Engineer: A lone tryptophan, on a strand amid loops and glutamate-rich helices, marks this site on the Suppressor of fused domain protein from Hymenobacter. The binder is a nanobody.

The target sequence is: MNAYQQALLAHYAHQWGIQPTALATQRPSAHPVPATFQVLEFAPTPARTMWTYATCGMSLPNMPQQLELHLFSSQQSPELVDLLTAVAHYHQTAHALGVDHTVNFGVPWLPDSACSCGLVSLPYLDGPSLEQMPYQAQQVQCLWLIPITPTERDFKVAHGVEALEELFEQTGIDYVNPTRPSVV

The starting nanobody is: QVQLQESGGGLVQAGGSLRLSCAASGNISYAFRAGWYRQAPGKEREFVAGIRRRGYTKYADSVKGRFTISRDNAKNTVYLQMNSLKPEDTAVYYCAVKFFGARALGRKSDYWGQGTQVTVSS

Predicted starting complex, target first:
């Protein structure tokens, strides 16, 4: 790990109250990313009853915005490492991601999931202390990747992100379960 | 983890104005929604005004055009400007915030203040 990645790991560990697991990069990636790139896995704790996966080195050094993404899961899943690696590749090579952007994976998050898209959201769960990491002269932004269905993505495109967020709040979506029902 | 304290209530003549403040002990800048509710004696608590994280505001019909909700993230405070007050606005006013998805953290999603009395005399 370089100095940036060590600072980012310390940031995550402080915010989430746990060190990452000894998750090795045991799976070959189909997506070319820098050799330093990692996805960190954080196990549940008494205070946080879900698995957390977070990128470590998602943005290239020359990109104007330093973005990192995280997601939550009710179960330990190596597929989510692959998913975040694919998003990191897309961010670096196709379209730089930011808040309120949607990503179409073309495949489900998990085998039985209707969620084949993602929404890049502010980290409402952890707040600005997680979101904002100063590093040297930069501000690193740590955002939340929320699993969404293609119908939810289309709704967001047609009606705006605030309308979709209102539906999420009204229904009480299970954001740690990518196999949740669609709200639309 | 979050405590809310309302202030700015009191006695005012009909047609007058008051500004309520809701100071939070925890960071509420990322709360999904912040709002004001009121409860008159013998009545159920009712929605007055709300503000979303993205700045969208919503008002009860009975106060629309007279009340304005706002917030100051730097001061971690939500405000309710109440103009053209009427005797029927007399109630205890409560500040509330809602956080998105707190269940997996073992936390309450809704937090309420203790309330501040507003009395509008004729």
């Amino acid at each position: 790990m370089n100095a940036y990645q060590q600072a980012l790991l310390a940031h995550y560990a402080h915010q989430w109250g746990i060190q990452p697991t000894a998750l090795a990069t045991q799976r070959p990636s189909a997506h070319p990313v820098p050799a330093t790139f990692q996805v960190l896995e954080f196990a549940p704790t008494p205070a946080r009853t879900m698995w957390t996966y977070a990128t470590c080195g998602m943005s290239l050094p020359n990109m104007p915005q330093q973005l990192e993404l995280h997601l939550f899961s009710s179960q330990q899943s190596p597929e989510l490492v692959d998913l975040l690696t694919a998003v990191a590749h897309y961010h670096q090579t196709a379209h730089a991601l930011g808040v309120d952007h949607t990503v179409n994976f073309g495949v489900p998050w998990l085998p039985d999931s209707a969620c084949s898209c993602g929404l890049v959201s502010l980290p409402y769960l952890d707040g600005p202390s997680l979101e904002q990491m100063p590093y040297q002269a930069q501000q690193v932004q740590c955002l939340w990747l929320i699993p969404i269905t293609p119908t939810e993505r289309d709704f967001k495109v047609a009606h705006g992100v605030e309308a979709l967020e209102e539906l999420f709040e009204q229904t009480g979506i299970d954001y740690v379960n990518p196999t949740r029902p669609s709200v639309v | 983890q979050v405590q809310l304290q309302e202030s700015g209530g009191g006695l005012v003549q009909a047609g007058g104005s008051l500004r309520l403040s809701c100071a939070a002990s925890g960071n509420i800048s990322y709360a999904f929604r912040a709002g004001w509710y009121r409860q008159a004696p013998g009545k159920e608590r009712e929605f007055v005004a709300g503000i979303r994280r993205r700045g969208y505001t919503k008002y009860a019909d009975s106060v629309k055009g007279r009340f304005t909700i706002s917030r100051d993230n730097a001061k971690n405070t939500v405000y309710l400007q109440m103009n053209s007050l009427k005797p029927e606005d007399t109630a205890v006013y409560y500040c509330a915030v809602k956080f998105f998805g707190a269940r997996a953290l073992g936390r309450k999603s809704d937090y309420w203040g203790q309330g501040t009395q507003v009395t509008v005399s004729s």

How does it sit on the target?

Analyst: Every structure and binding outcome here is a computed prediction, not a measurement. Numbering is sequential along each chain and follows no antibody scheme.

The nanobody's CDR2 arginines face the target's acidic stretch at E162, E165 and E166. In CDR1, Y30 lies against the target loop leading to P128. In CDR3, F100 touches the tryptophan, target W144, while A104 and L105 reach the loop around target T49. Each trial is compared with the parent sequence, the best design up to that point.

Engineer: What does A104->Y do in CDR3?

Analyst: It is expected to enhance affinity, and it enters the parent sequence. Alanine makes backbone hydrogen bonds to target T49 and touches Y175. Tyrosine keeps these, extends onto target M50, L125 and V176, and hydrogen bonds to D174 and the backbone of Y175. The ring probably fills space that alanine leaves empty, with a hydroxyl suited to the polar edge.

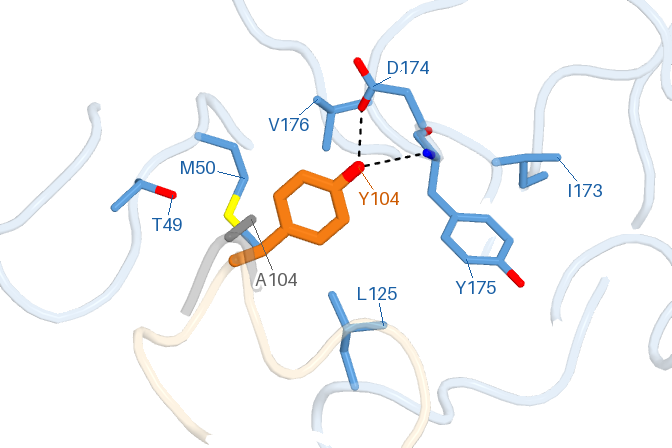
A104->Y is shown near target T49, M50, D174 and Y175, with the old side chain gray, the new one orange and target residues blue. Dashes in these pictures mark polar contacts in a single prediction; a bond that most other predictions lack is treated as absent in the text.

Engineer: And its neighbor, R103->S?

Analyst: The score is essentially unchanged, so the parent sequence keeps arginine. R103 forms a salt bridge with target D174, whereas serine finds no lasting contact. Binder Y104 also loses its bond to the target's Y175 backbone. The salt bridge seems to contribute little, as is common for exposed charge pairs.

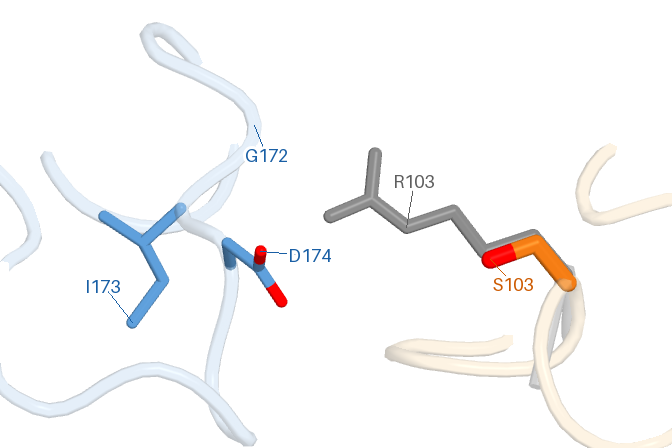
R103->S is shown beside target G172, I173 and D174.

Engineer: What about R52->D in CDR2 together with G101->D in CDR3?

Analyst: The pair is far inferior by the score and is dropped. R52 has salt bridges to target E165 and E166 and a hydrogen bond to the E162 backbone, while G101 only grazes target L125. With both aspartates, the nanobody cannot be placed reliably. Repulsion from the glutamates is plausible, but the two substitutions cannot be judged separately.

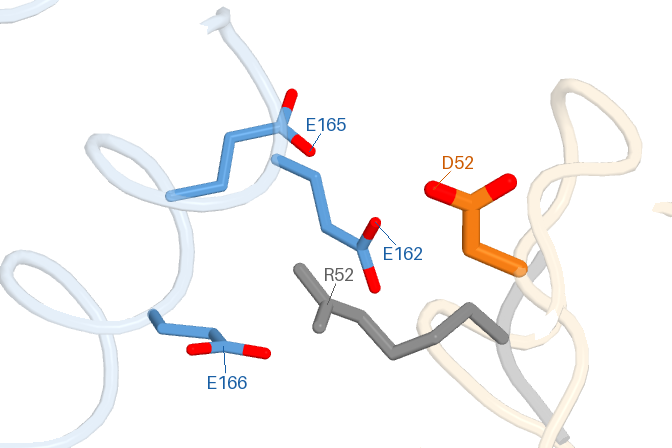
R52->D is shown with target E162, E165 and E166.

Engineer: How does Y56->S fare in CDR2?

Analyst: Serine is superior by the score and is carried forward. Tyrosine rests against target E162, and serine hydrogen bonds to it instead. A small hydroxyl donor may suit that carboxylate better than a bulky ring does, even though binder R52 gives up its salt bridge to target E165.

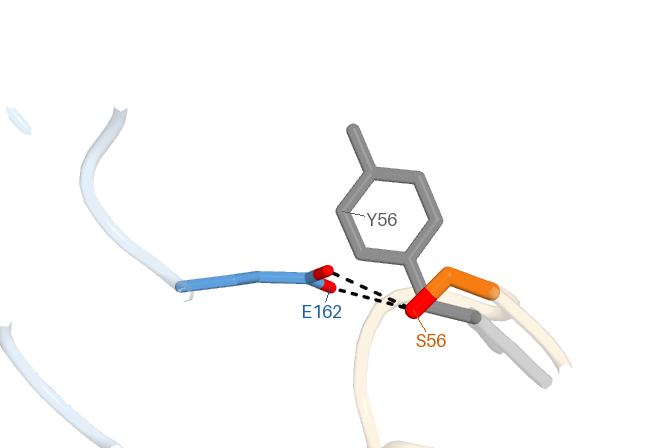
Y56->S is shown next to target E162.

Engineer: What happens with L105->S in CDR3?

Analyst: Predicted affinity stays about level, and the parent sequence stands. Leucine leans on target R48 and L125, while serine just brushes A47. Elsewhere, binder R103 gains a salt bridge to target D174 and binder R53 loses one to target E131. Leucine's packing appears dispensable, or else is offset by these shifts.

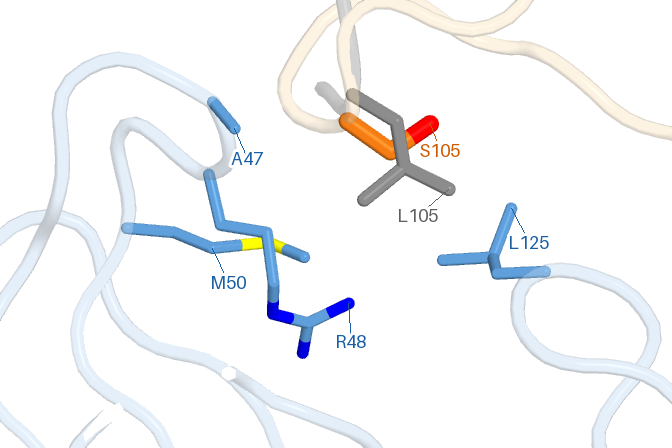
L105->S is shown among target A47, R48, M50 and L125.

Engineer: Suppose Y30->N in CDR1 is combined with the reversal S56->Y?

Analyst: Together they score much like the parent sequence, so neither is kept. Asparagine retains tyrosine's contacts with target G127 and P128, and adds packing and a hydrogen bond to the backbone at Y124. Position 56 trades its hydrogen bond to target E162 for ring contact again. Since serine is favored there, asparagine may be making up a loss, but it is not tested alone.

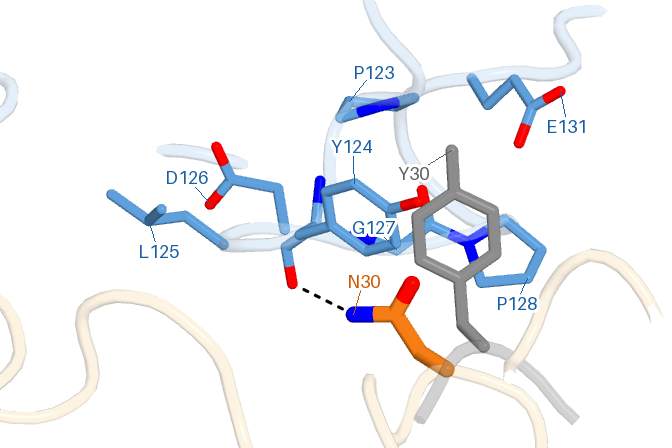
Y30->N is shown along the target segment containing Y124, G127 and P128.

Engineer: And R103->E with L105->D?

Analyst: These are expected to reduce affinity sharply and are discarded. R103 hydrogen bonds to the target backbone at G172 and I173, but glutamate holds no stable contact. Aspartate loses leucine's packing on target R48 and only skims A47 and L125. Serine is tolerated at each position separately, so added negative charge near an acidic target is a likely cause, though either substitution could be responsible.

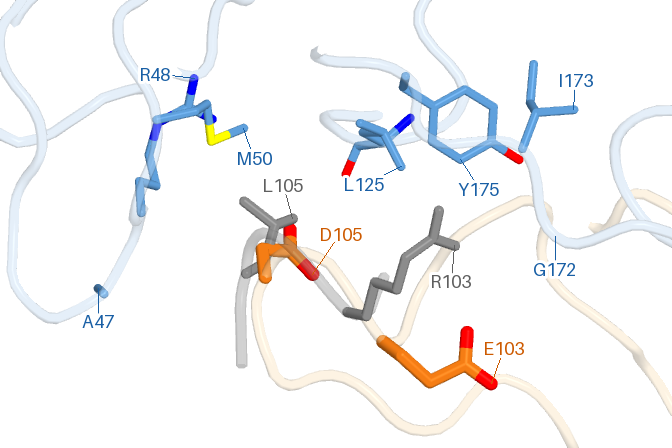
R103->E and L105->D are shown with target A47, R48, L125, G172 and I173.

Engineer: Back in CDR2, what does R54->G give?

Analyst: A design that is inferior by the score, so arginine stays. R54 forms salt bridges with the target's D100 and E165 and lies against V161 and E162. Glycine offers only a backbone hydrogen bond to E162, and binder Y104 loses its bonds to target T49. In this parent sequence, the long charged side chain seems useful.

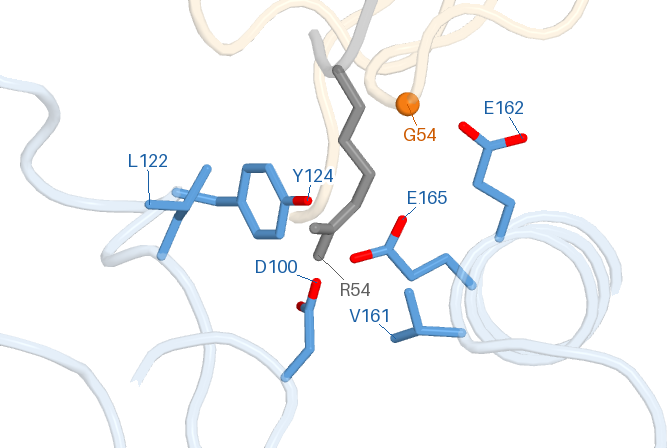
R54->G is shown with target D100, V161, E162 and E165.

Engineer: How about R54->K?

Analyst: Lysine is expected to reduce affinity and is not adopted. It keeps the salt bridge to target D100 and contact with E162, but misses E165 and V161. Binder Y104 also loses contact with target Y175. Charge alone appears insufficient, perhaps because arginine's broad guanidinium group can span acids that lysine cannot.

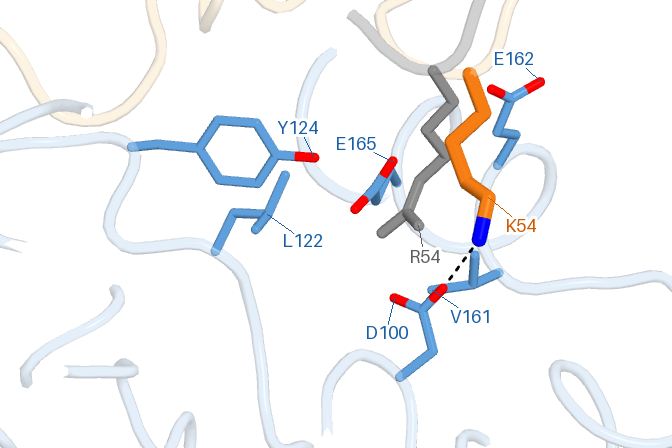
R54->K is shown near target D100, E162 and E165.

Engineer: What comes of R52->W?

Analyst: By the score it is inferior, and R52 remains. Arginine packs against target E166 and pairs with its charge, whereas tryptophan makes only glancing contact with E162 and E166. Binder F32 and G101 pick up contacts, but these apparently cannot make up for a neutral ring facing carboxylates.

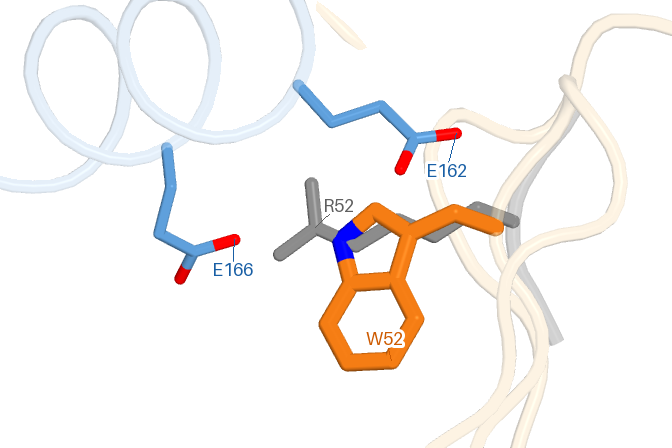
R52->W is shown beside target E162 and E166.

Engineer: And R54->T?

Analyst: Affinity is expected to be reduced, which leaves the parent sequence as it is. Arginine's salt bridges to target D100 and E165 disappear, and threonine settles on no target residue. It is probably too short, as well as uncharged, to engage those acids.

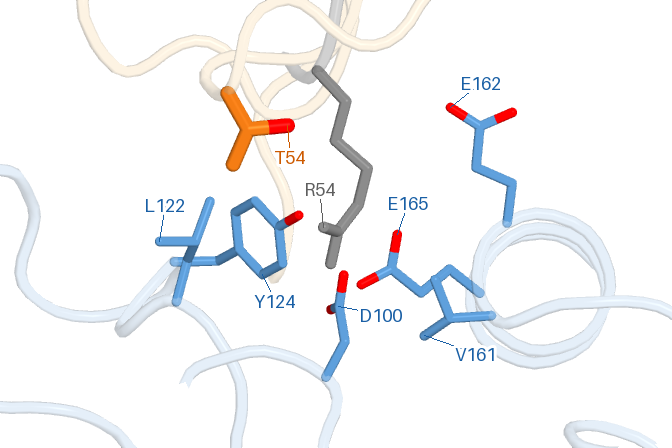
R54->T is shown with target D100, V161, E162 and E165.

Engineer: What about the arginine between those positions, with R53->Y?

Analyst: This substitution is expected to enhance affinity and joins the parent sequence. Arginine lies on target L122 and Y124 and forms a salt bridge with E131. Tyrosine keeps that packing, extends it to G127 and P128, and hydrogen bonds to E131. A flat ring seems to cover this loop better while still offering the glutamate a partner. Binder R52 also regains its salt bridge to target E165.

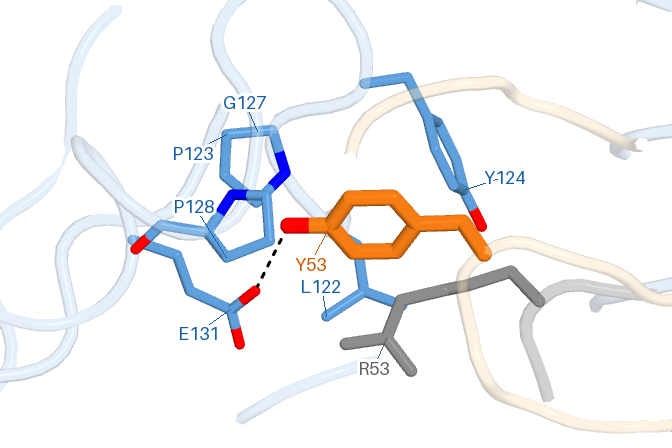
R53->Y is shown against target L122, Y124, G127, P128 and E131.

Engineer: How do F100->I and Y104->P do together in CDR3?

Analyst: They are far inferior by the score, and both are set aside. Binder F100 touches target Y124, W144, F168, E169 and I173, while isoleucine reaches only Y124. Proline preserves the backbone bonds to target T49 and contact with M50, but gives up D174, Y175 and V176. Both positions lose coverage, so the cost cannot be assigned to one.

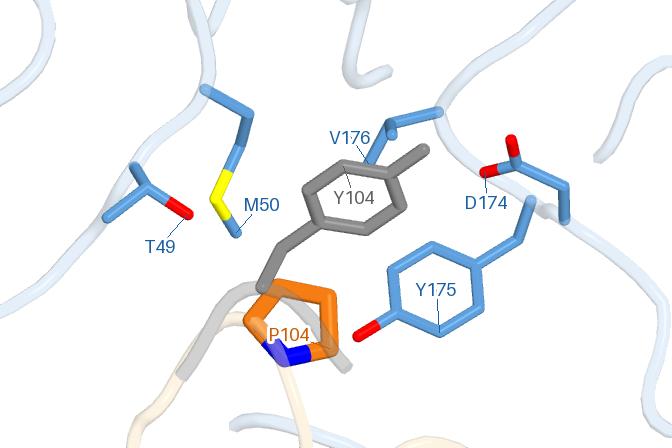
Y104->P is shown with target T49, M50, D174, Y175 and V176.

Engineer: And R54->G combined with F100->T?

Analyst: The combination is superior by the score, and both substitutions pass into the parent sequence. Glycine surrenders salt bridges to target D100, E162 and E165 and scarcely meets L122. Threonine loses phenylalanine's contacts with target F168 and I173 but keeps Y124, W144 and E169, adds Y175, and hydrogen bonds to E169. Its methyl and hydroxyl may suit this mix of aromatic and acidic residues.

Glycine alone is unfavorable in the earlier parent sequence, so it is tempting to credit threonine. However, binder Y53 is now present, and threonine is never tested alone.

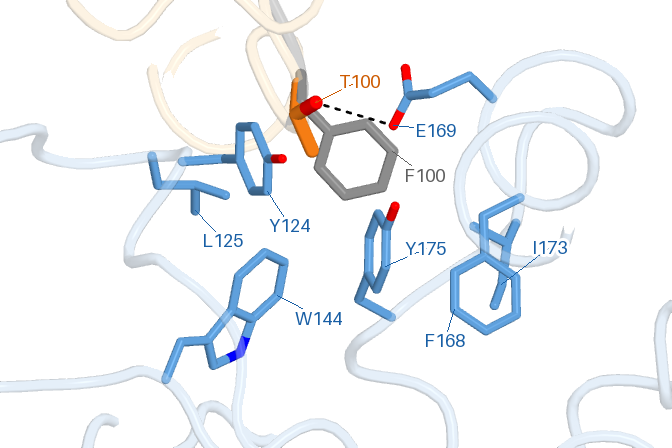
F100->T is shown among target Y124, W144, E169 and Y175.

Engineer: What is the effect of Y30->G with T100->P?

Analyst: A large reduction in affinity is expected, so neither is retained. Glycine has only faint contact with target G127 and P128, where tyrosine packs. Proline keeps target Y124 but loses W144, Y175 and E169, including threonine's hydrogen bond. Both substitutions can also alter loop shape, and their shares of the loss are unknown.

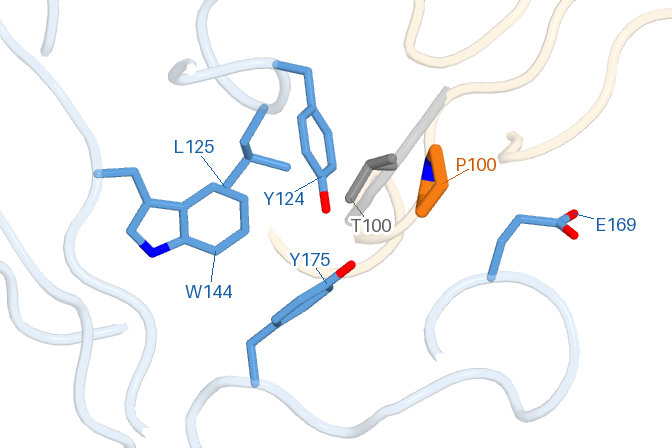
T100->P is shown with target Y124, W144, E169 and Y175.

Engineer: How does R52->V compare?

Analyst: It is far inferior by the score, and arginine stays. R52 lies against target E162 and forms a salt bridge with E165. With valine, the prediction yields no dependable binding position. Together with the tryptophan result, this suggests that a long cationic side chain matters here, perhaps more so with binder R54 gone.

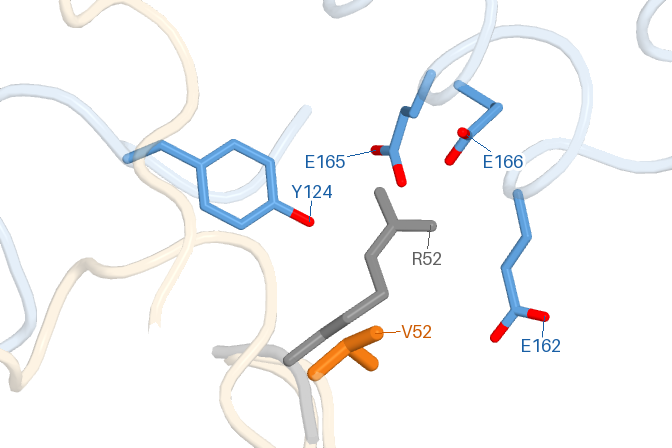
R52->V is shown near target E162, E165 and E166.

Engineer: What about F32->K in CDR1 with L105->I?

Analyst: This pair is expected to reduce affinity greatly and is left out. Phenylalanine lies across target E165, E166 and E169. Lysine lets go of E166, touches Y124 and forms a salt bridge with E169, while binder T100 loses its hold on that glutamate. Isoleucine contacts target L125 in place of leucine's R48. Lysine may be displacing threonine, but the trial does not isolate it.

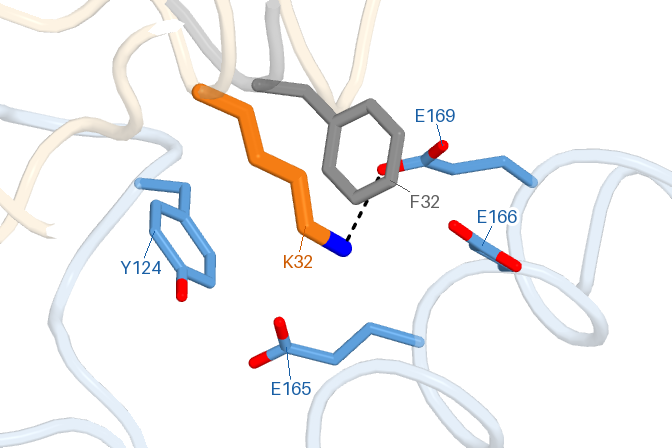
F32->K is shown with target Y124, E165, E166 and E169.

Engineer: And Y53->M?

Analyst: Methionine is far inferior by the score, so tyrosine is kept. It still touches target L122 and Y124, but loses P123, G127 and P128, along with the hydrogen bonds to E131 and the G127 backbone. Binder T100 also slips off target W144 and E169. Hydrophobic contact alone seems inadequate, since both arginine and tyrosine give E131 a polar partner.

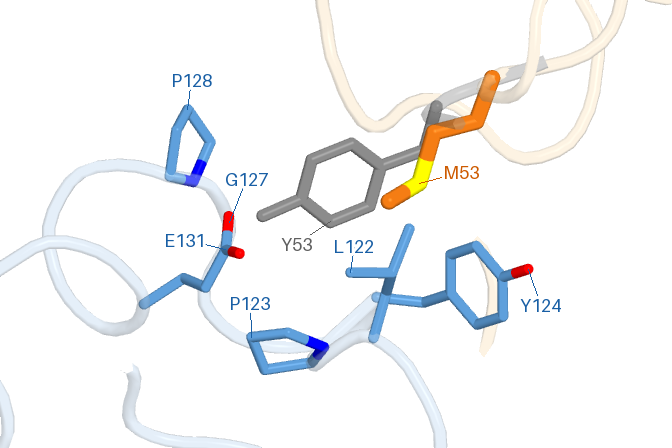
Y53->M is shown along target L122, P123, Y124, G127, P128 and E131.

Engineer: Which design comes out best overall?

Analyst: The one carrying R53->Y, R54->G, Y56->S, F100->T and A104->Y. It is far superior to the start by the score, and its interface is predicted with confidence.

Its sequence is: QVQLQESGGGLVQAGGSLRLSCAASGNISYAFRAGWYRQAPGKEREFVAGIRYGGSTKYADSVKGRFTISRDNAKNTVYLQMNSLKPEDTAVYYCAVKFTGARYLGRKSDYWGQGTQVTVSS

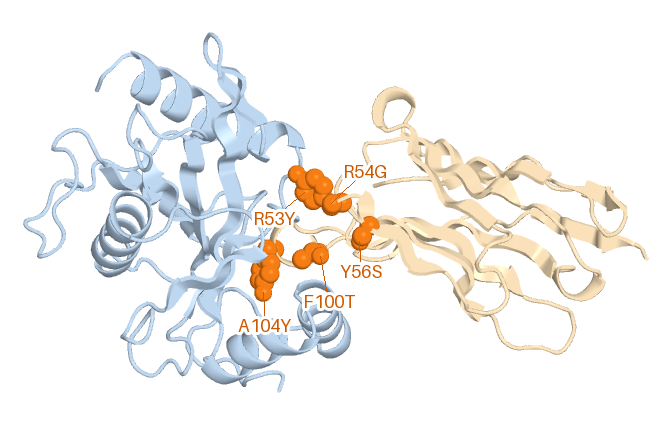
The whole final complex is shown with the target pale blue, the binder pale orange and side chains that differ from the start as orange spheres.

Engineer: So what does this target want from a binder?

Analyst: The predictions favor tyrosines that both pack and hydrogen bond: binder Y53 along target L122 to P128 and E131, and binder Y104 between target M50 and the D174 to V176 loop. Facing the glutamates at target E162 to E166, they favor arginine at binder position 52 and a small hydroxyl at 56.

At binder position 100, the favored designs reach target W144 and E169, with threonine preferred when paired with glycine at 54. Without that pairing, arginine is the best residue tried at 54. Binder positions 103 and 105 each tolerate serine.

The predictions disfavor neutral replacements for binder R52 and methionine at 53. On the weaker evidence of paired substitutions, they also argue against added acidic residues, proline at 100 or 104, glycine at 30 and lysine at 32.